# Designing a nanobody against a bacterial nucleotidyltransferase domain protein

Target, a bacterial nucleotidyltransferase domain-containing protein: MNIDELKKRLQPVFKKHNIEKVILFGSFARGEASRRSDIDLILVQNTKLRFLDRYDDVLPSFSRALPEWDVDLLIYTPAELKKISNRHFIRQALKEGKVLYESQ

Starting nanobody (VHH): QVKLQESGGGLVQPGGSLRLSCASSVPDISRVFLGWYRQAPGKQRELVAGIFFYGVTIYADSVKGRFTISRDDAKNTVFLQMNSLTTEDTAVYYCNAVRLRRSKKEDYWGQGTQVTVSS

The predicted pose of the binder on its target:
Amino acid sequence: MNIDELKKRLQPVFKKHNIEKVILFGSFARGEASRRSDIDLILVQNTKLRFLDRYDDVLPSFSRALPEWDVDLLIYTPAELKKISNRHFIRQALKEGKVLYESQ
Amino acid sequence: QVKLQESGGGLVQPGGSLRLSCASSVPDISRVFLGWYRQAPGKQRELVAGIFFYGVTIYADSVKGRFTISRDDAKNTVFLQMNSLTTEDTAVYYCNAVRLRRSKKEDYWGQGTQVTVSS
């Protein structure tokens, strides 16, 4: 799995679920992924769902698009990400990560 | 079998503090969502605080600044420090672990510990 293939598989998922930005981080973003590596994503979603209910919304679509991979998702609204953007982990993910998708 | 065991509940006066603990047998809690929920009589269970992998935390607005969630990955234990308690915090508190890697959530719940804030 390379990043271009990952982008292609996930595009329908991002559009379906009102995802406006996706950041890949972790071992895949660093080019250090193996076949056992998780795919780590920050999703910026326009939603009124409570934090954990967002996962009921999107996880089935991710499983269909990437049946052979475990995907670790952090799903935030734009407002939530703005509030936490100064946290060390989020800053590092934004610095080291790759933007897979950004809606226009 | 996955088990979550809460402790640390009890009776406390308004303004007081309690620390809740939850021992978990979920393997590798660093990769799951860990949460504290509460349920007062006649009310729906509500998320109070959560801690996700990489140390990202969320809090209900009603507890921000007063409650702190933390975890000890080596001991597979999650904590809730509760300060400045009010009678509105009276509830059964439940520890929750959620695996989010598949097509559905997989939830694990403890039995609950009663917190009573009364003068």

The target site combines a hydrophobic surface (F51, L52, Y55, L74, Y76, F89) with an acidic cluster (D38, D40, D70, D72), and has D56 and R87 among its other charges. At the start, the nanobody's CDR2 lies against the hydrophobic surface, while its R31 in CDR1 and R101 in CDR3 pair with the aspartates.

All structures and binding outcomes here come from computation, not from measurement. Residues are numbered sequentially along each chain, not by an antibody scheme. Replacements are always in the nanobody, and each variant is compared with the parent, the best design up to that point.

## 1. F33I, Y54S, S103A

With F33I, Y54S and S103A, predicted binding is about the same. In CDR1, I33 keeps target F51 and trades target L52 for Y55. In CDR2, the small S54 retains target F89 but loses F25, while A103 in CDR3 adds target F62 to its contact with S63. New framework contacts may offset the losses. The parent stays.

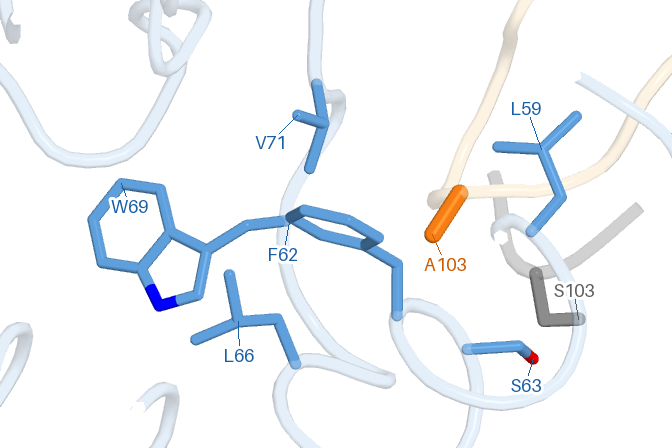
S103A near target F62 and S63, with the old binder laid onto the new pose; close-ups show the old side chain in gray, the new in orange and target residues in blue. Throughout, dashed lines are the polar contacts of just the one model drawn; the text counts only contacts that most of the models share.

## 2. F33V, F53H

The variant carrying F33V and F53H is predicted to bind worse. In the parent, F33 rests on target F51 and L52, and F53 in CDR2 on target D72 and L74. A smaller valine and a more polar histidine may cover these surfaces poorly, but the variant's placement is too uncertain to tell.

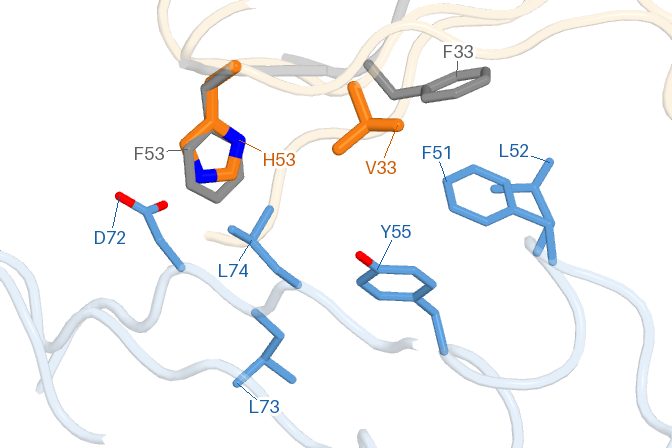
F53H and F33V with target F51, L52, D72 and L74.

## 3. Y54F, T57A, L100K

Together, Y54F, T57A and L100K make the nanobody far less likely to bind, by the model. No reliable pose emerges. Position 54 loses its hydroxyl, and CDR2 position 57 loses the group that hydrogen-bonds to target R87. Lysine brings charge where L100 in CDR3 meets target Y55 and L59, a plausible but unisolated cost.

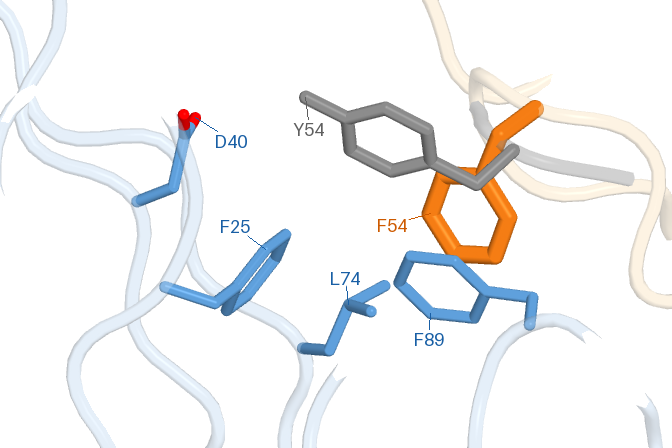
Y54F near target F25 and F89, with the variant laid onto the earlier design's pose.

## 4. F33Y, F53M, K105M

Predicted binding is weaker with F33Y, F53M and K105M. Methionine cannot keep the salt bridge from K105 in CDR3 to target D56, and it removes the ring that position 53 sets against target L74. Position 33 gains a hydroxyl beside target F51 and L52. Without a dependable pose, their separate effects remain unknown.

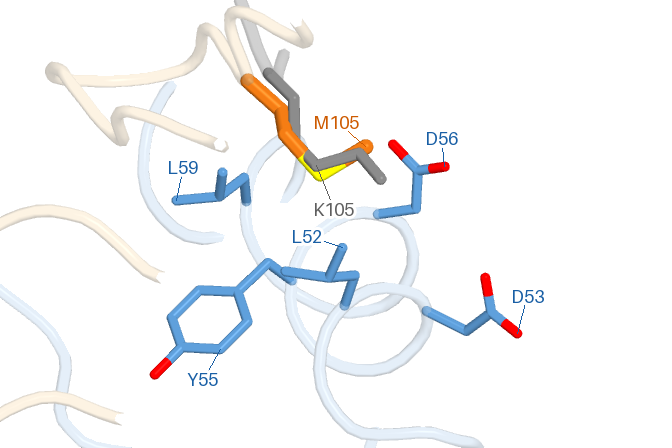
K105M near target Y55 and D56.

## 5. I29S, T57V

I29S with T57V is predicted to bind far better, and this variant becomes the parent. Neither new residue touches the target steadily: position 29 in CDR1 did not before, and position 57 gives up its hydrogen bond to target R87. Elsewhere, Y54 leaves target F25, while in CDR3, V98 and L100 gain target L52 and R102 pairs with target D38. The effect is probably indirect, perhaps through loop shape, and cannot be assigned to either replacement alone.

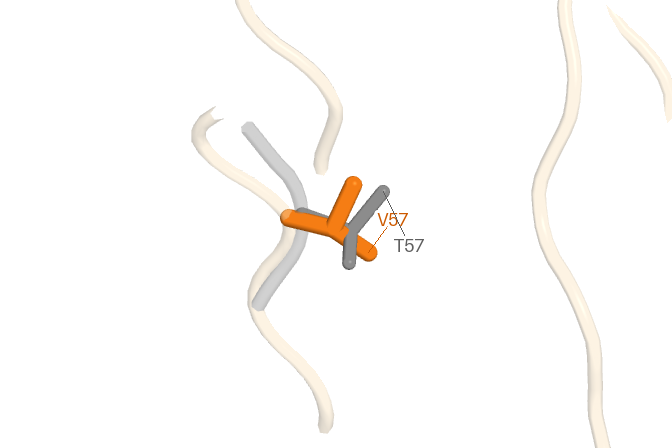
T57V, with the old binder laid onto the new pose and no target residue close enough to draw.

## 6. R31K, F52L, V56A

Predicted binding becomes much weaker with R31K, F52L and V56A. The salt bridge from position 31 moves from target D40 to D72. In CDR2, the new L52 keeps target F51 but exchanges L74 for Y76, and A56 leaves target F51 and Y76 for R87. CDR3 also loses its contact with target L52 through L100, and R102's bridge to target D38. The smaller side chains may let the loops settle less snugly.

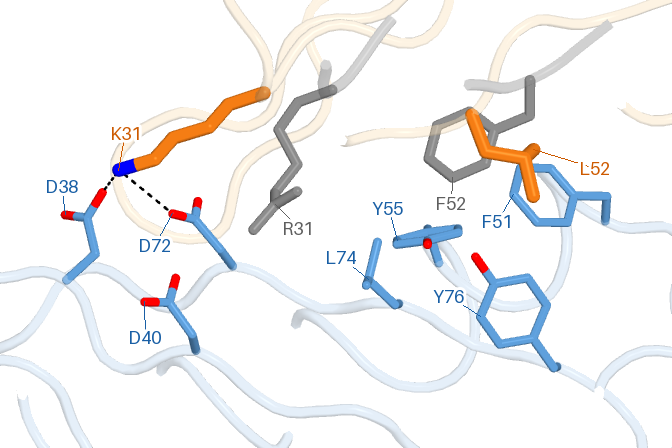
F52L and R31K with target D40, F51, D72, L74 and Y76.

## 7. F52Y, K105Y

By the model, F52Y plus K105Y is far less likely to bind. Its position on the target is unresolved. Tyrosine adds a hydroxyl where the nanobody's F52 meets target F51 and L74, and at 105 it removes the charge that pairs with target D56. Either could be costly.

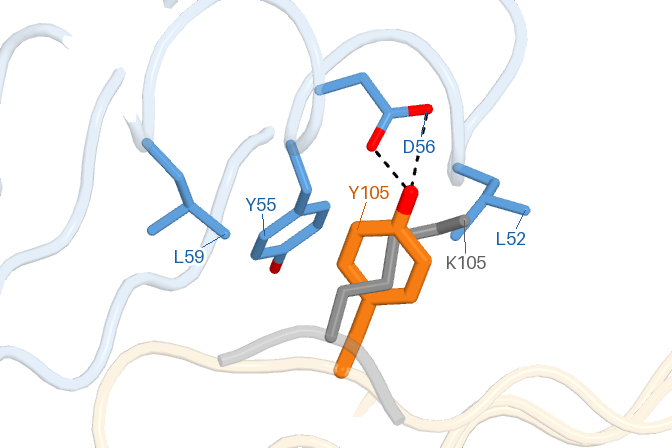
K105Y near target L52, Y55 and D56.

## 8. L100V

L100V alone is predicted to bind worse. Leucine spans target L52 and Y55, whereas the shorter valine reaches only Y55. The nanobody's F33 also loses target F51, and its F53 takes over target L74 from F52. Leucine's extra reach appears to help seat the nanobody on this hydrophobic patch.

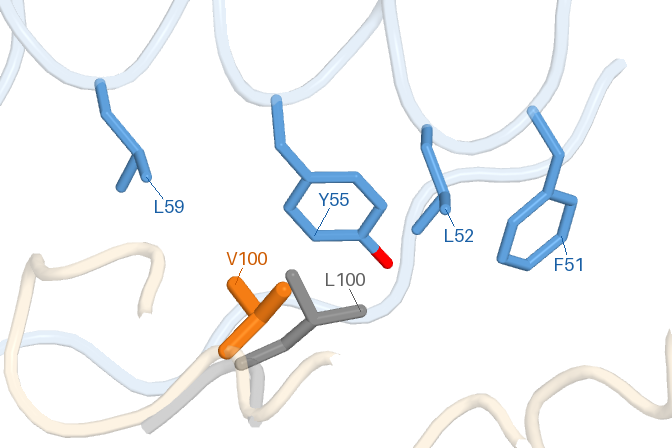
L100V with target F51, L52, Y55 and L59.

## 9. F33Y, Y54L, G55D

F33Y, Y54L and G55D give stronger predicted binding, and all three pass into the new parent. Y33 keeps target F51 and L52. L54 gives up target L74, retains F89 and I90, and adds I84 and R87, including a backbone hydrogen bond to R87. The adjacent D55 only grazes that arginine.

The nanobody's F53 gains target L74 and F89 and a backbone hydrogen bond to target Y76. A better-seated CDR2 plausibly outweighs the few contacts lost elsewhere, though no replacement is tested alone.

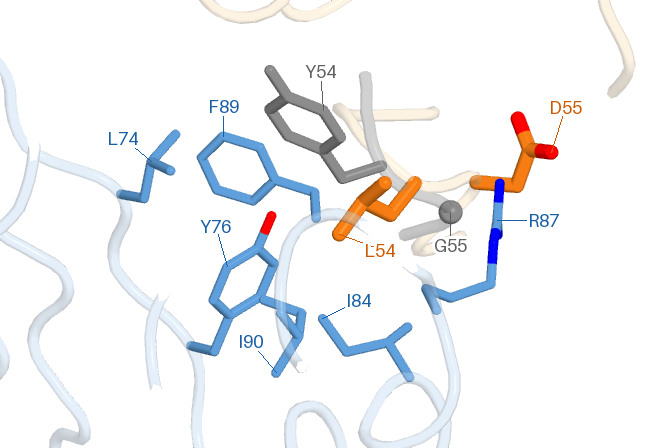
Y54L and G55D with target I84, R87, F89 and I90.

## 10. R31K, V98F

With R31K and V98F, the nanobody is predicted to bind far worse. K31 pairs with target D38 and D72 instead of D40 and loses target L74. The bulkier F98 adds target Y55 to L52, but the pose shifts and L54 loses target I84 and R87. New contacts in one loop seem to come at the expense of another.

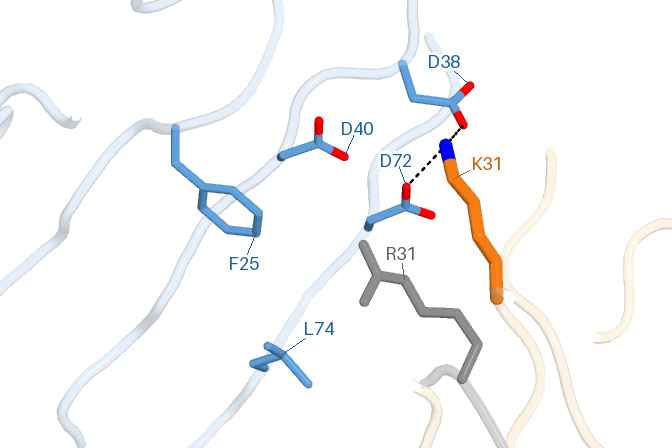
R31K with target D38, D40, D72 and L74.

## 11. F52T

F52T leaves predicted binding essentially unchanged. Threonine keeps target F51, loses L74, and swaps packing against target Y76 for a hydrogen bond. The nanobody's F53 loses its own backbone bond to that tyrosine. These exchanges may cancel, so a ring at 52 appears dispensable here. The parent keeps F52.

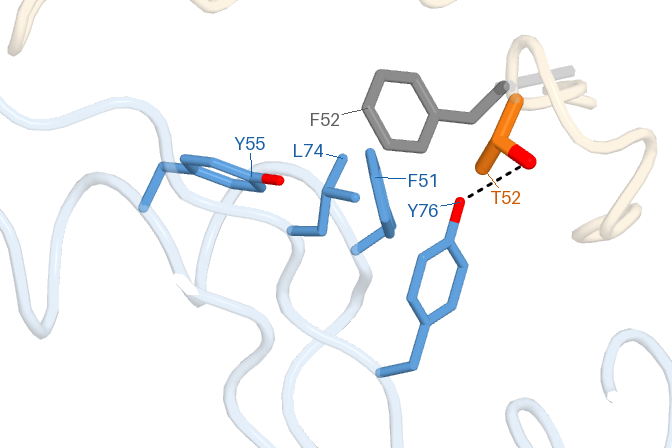
F52T with target F51, L74 and Y76.

## 12. D55G, V98I, R102K

The combination of D55G, V98I and R102K is much less likely to bind, by the model. It yields no trustworthy pose. In the parent, R102 bridges to target D38, lies against D70 and makes backbone hydrogen bonds with V71 and D72. Lysine keeps the charge but lacks arginine's flat, branched tip. Losing the acid near target R87, or enlarging the residue beside target L52, could matter as well.

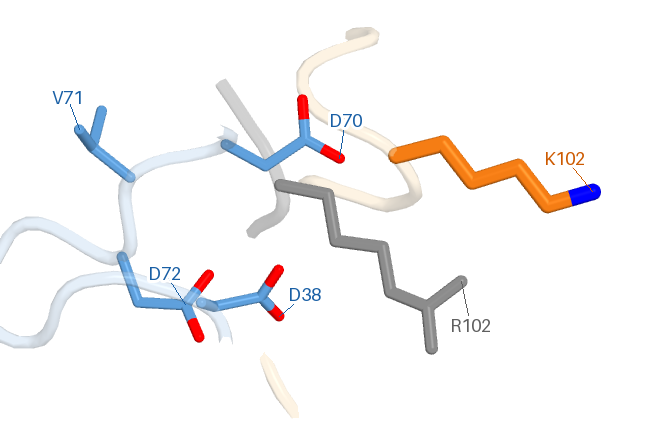
R102K near target D38, D70, V71 and D72, with the variant laid onto the earlier design's pose.

## 13. V56M, R102N

Predicted binding is far weaker for V56M with R102N. M56 touches the same target residues as valine (Y76, E80, I84), yet its CDR2 neighbors lose contacts with target F51, Y76 and I84. N102 keeps target D70 and D72 but loses the D38 salt bridge and the V71 backbone bond. The longer methionine may displace CDR2, though the two effects are not separated.

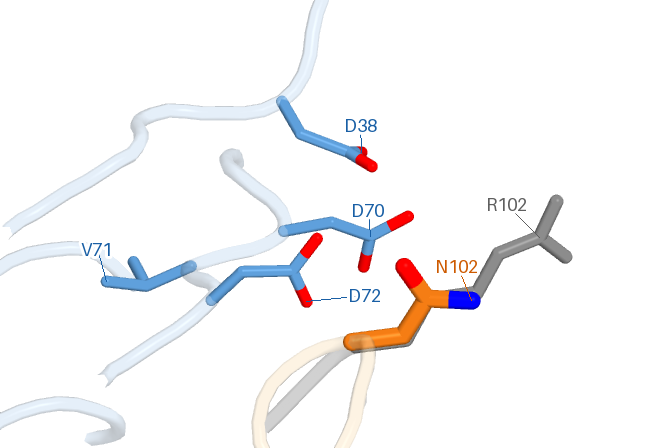
R102N with target D38, D70, V71 and D72.

## 14. F53L, L54V, R101E

A variant with F53L, L54V and R101E is predicted to bind much worse. L53 touches only target I90, losing L74, F89 and the backbone bond to Y76. V54 keeps only target R87. E101, like the arginine before it, just brushes target V71 and D72, but brings negative charge toward an acidic region. Both reduced packing and repulsion could contribute.

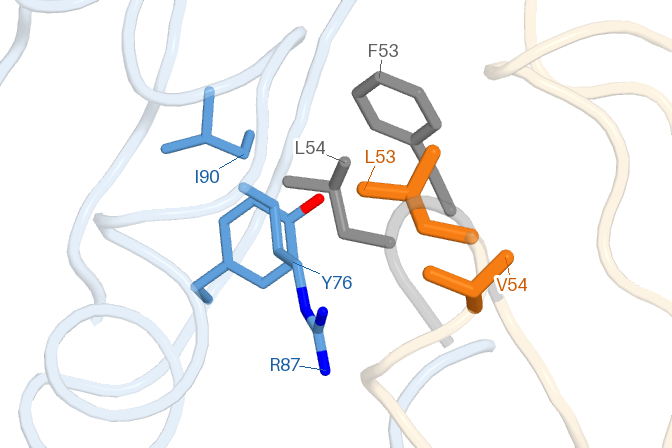
L54V and F53L with target Y76, R87 and I90, the old binder laid onto the new pose.

## 15. I58E

I58E makes the nanobody more likely to bind, by the model, and joins the parent. At this CDR2 position, glutamate preserves isoleucine's contact with target F51 and adds a hydrogen bond to that residue's backbone. Its methylene groups can pack while its carboxylate accepts the bond, which probably explains the gain.

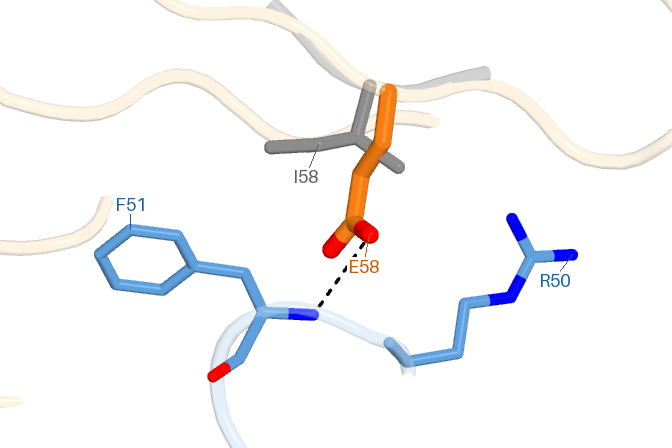
I58E with target R50 and F51.

## 16. S103L

S103L is predicted to bind about as well as the parent. Leucine reaches target L59, F62, S63, V71 and L73. The bond between its backbone and that of target V71 survives, but serine's side-chain bond there is lost, and K105 leaves target Y55. The extra packing may only repay these losses. S103 stays.

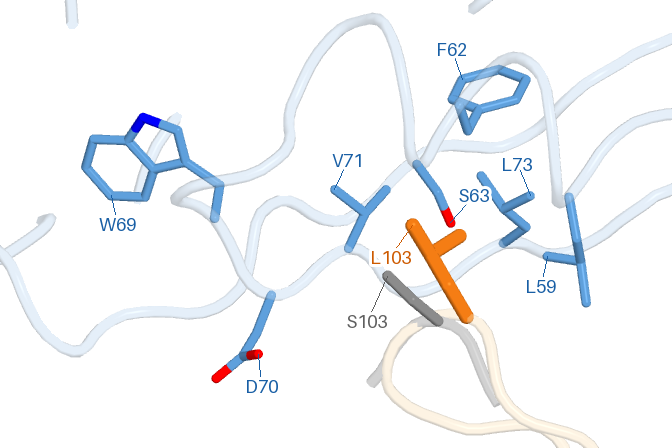
S103L with target L59, F62, S63, V71 and L73.

## 17. R101K, R102N

Predicted binding holds roughly level with R101K and R102N, so the parent is retained. Both arginines lose their salt bridges to target D38. K101 rests against target D72, while N102 hydrogen-bonds to D38 and keeps the backbone bond to D72. A neutral polar residue can evidently serve at 102 here. This points toward V56M as the problem in variant 13, although the parents and accompanying replacements differ.

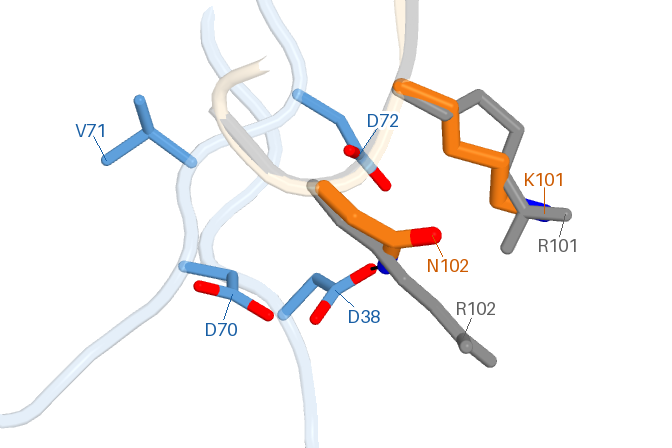
R102N and R101K with target D38, D70, V71 and D72.

## 18. L54Y, E58L, L100I

L54Y, E58L and L100I leave the nanobody far less likely to bind, by the model. The pose shifts, and Y54 has no lasting contact where leucine met target I84, R87, F89 and I90. L58 cannot make glutamate's hydrogen bond and moves from target F51 to E80. I100 keeps only target Y55, losing F51 and L52, which suggests that, like valine, it fits less well than leucine.

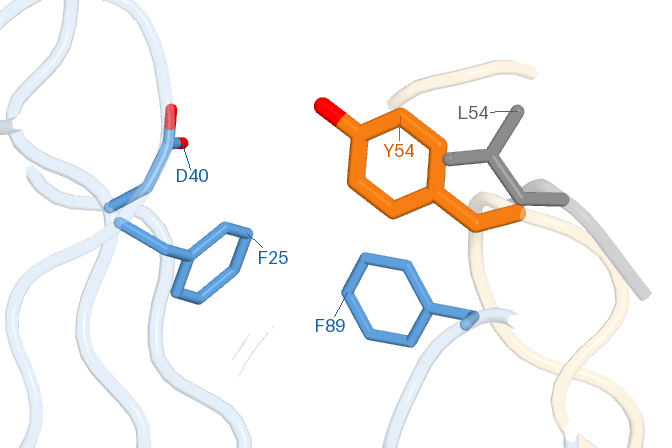
L54Y with target F25, D40 and F89, the old binder laid onto the new pose.

## The final design

The best design overall is variant 15: QVKLQESGGGLVQPGGSLRLSCASSVPDSSRVYLGWYRQAPGKQRELVAGIFFLDVVEYADSVKGRFTISRDDAKNTVFLQMNSLTTEDTAVYYCNAVRLRRSKKEDYWGQGTQVTVSS

It carries I29S, F33Y, Y54L, G55D, T57V and I58E. It is predicted to bind far better than the starting nanobody, and its modelled interface is confident.

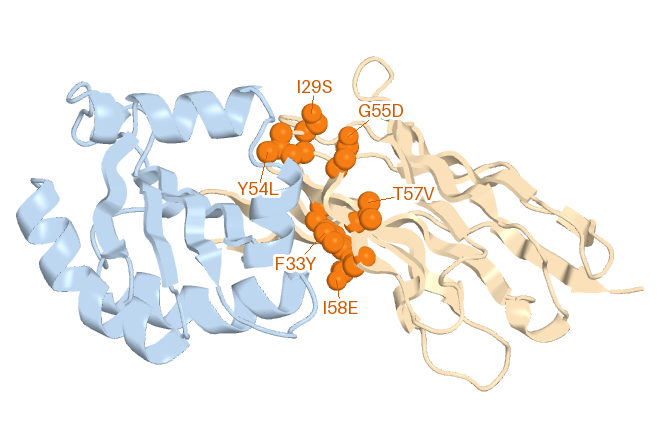
The whole final complex, with the target pale blue, the binder pale orange and side chains that differ from the start as orange spheres.

## What the target wants from a binder

The predictions favor close hydrophobic cover in two places. The nanobody's Y33, V98 and L100 meet the patch formed by target F51, L52 and Y55, with leucine preferred over valine at 100. Its F53, L54 and V56 cover target L74, Y76, I84, F89 and I90, supported by backbone hydrogen bonds. Position 52 accepts phenylalanine or threonine.

Around this core, the predictions favor glutamate at 58, bonded to the backbone of target F51. The final model also pairs binder D55 with target R87, R31 with target D40 and K105 with target D56, though none of these is tested alone. Binder positions 101 to 103 run along the target's acidic strand, where polar side chains and backbone bonds appear sufficient without the arginine pair. S29 and V57 are worth keeping together despite making no steady contact.

The predictions disfavor shortening L100. With less certainty, because they occur only in combinations, they also disfavor replacing R31, F53 or K105, enlarging V56 or V98, and placing an acid at 101.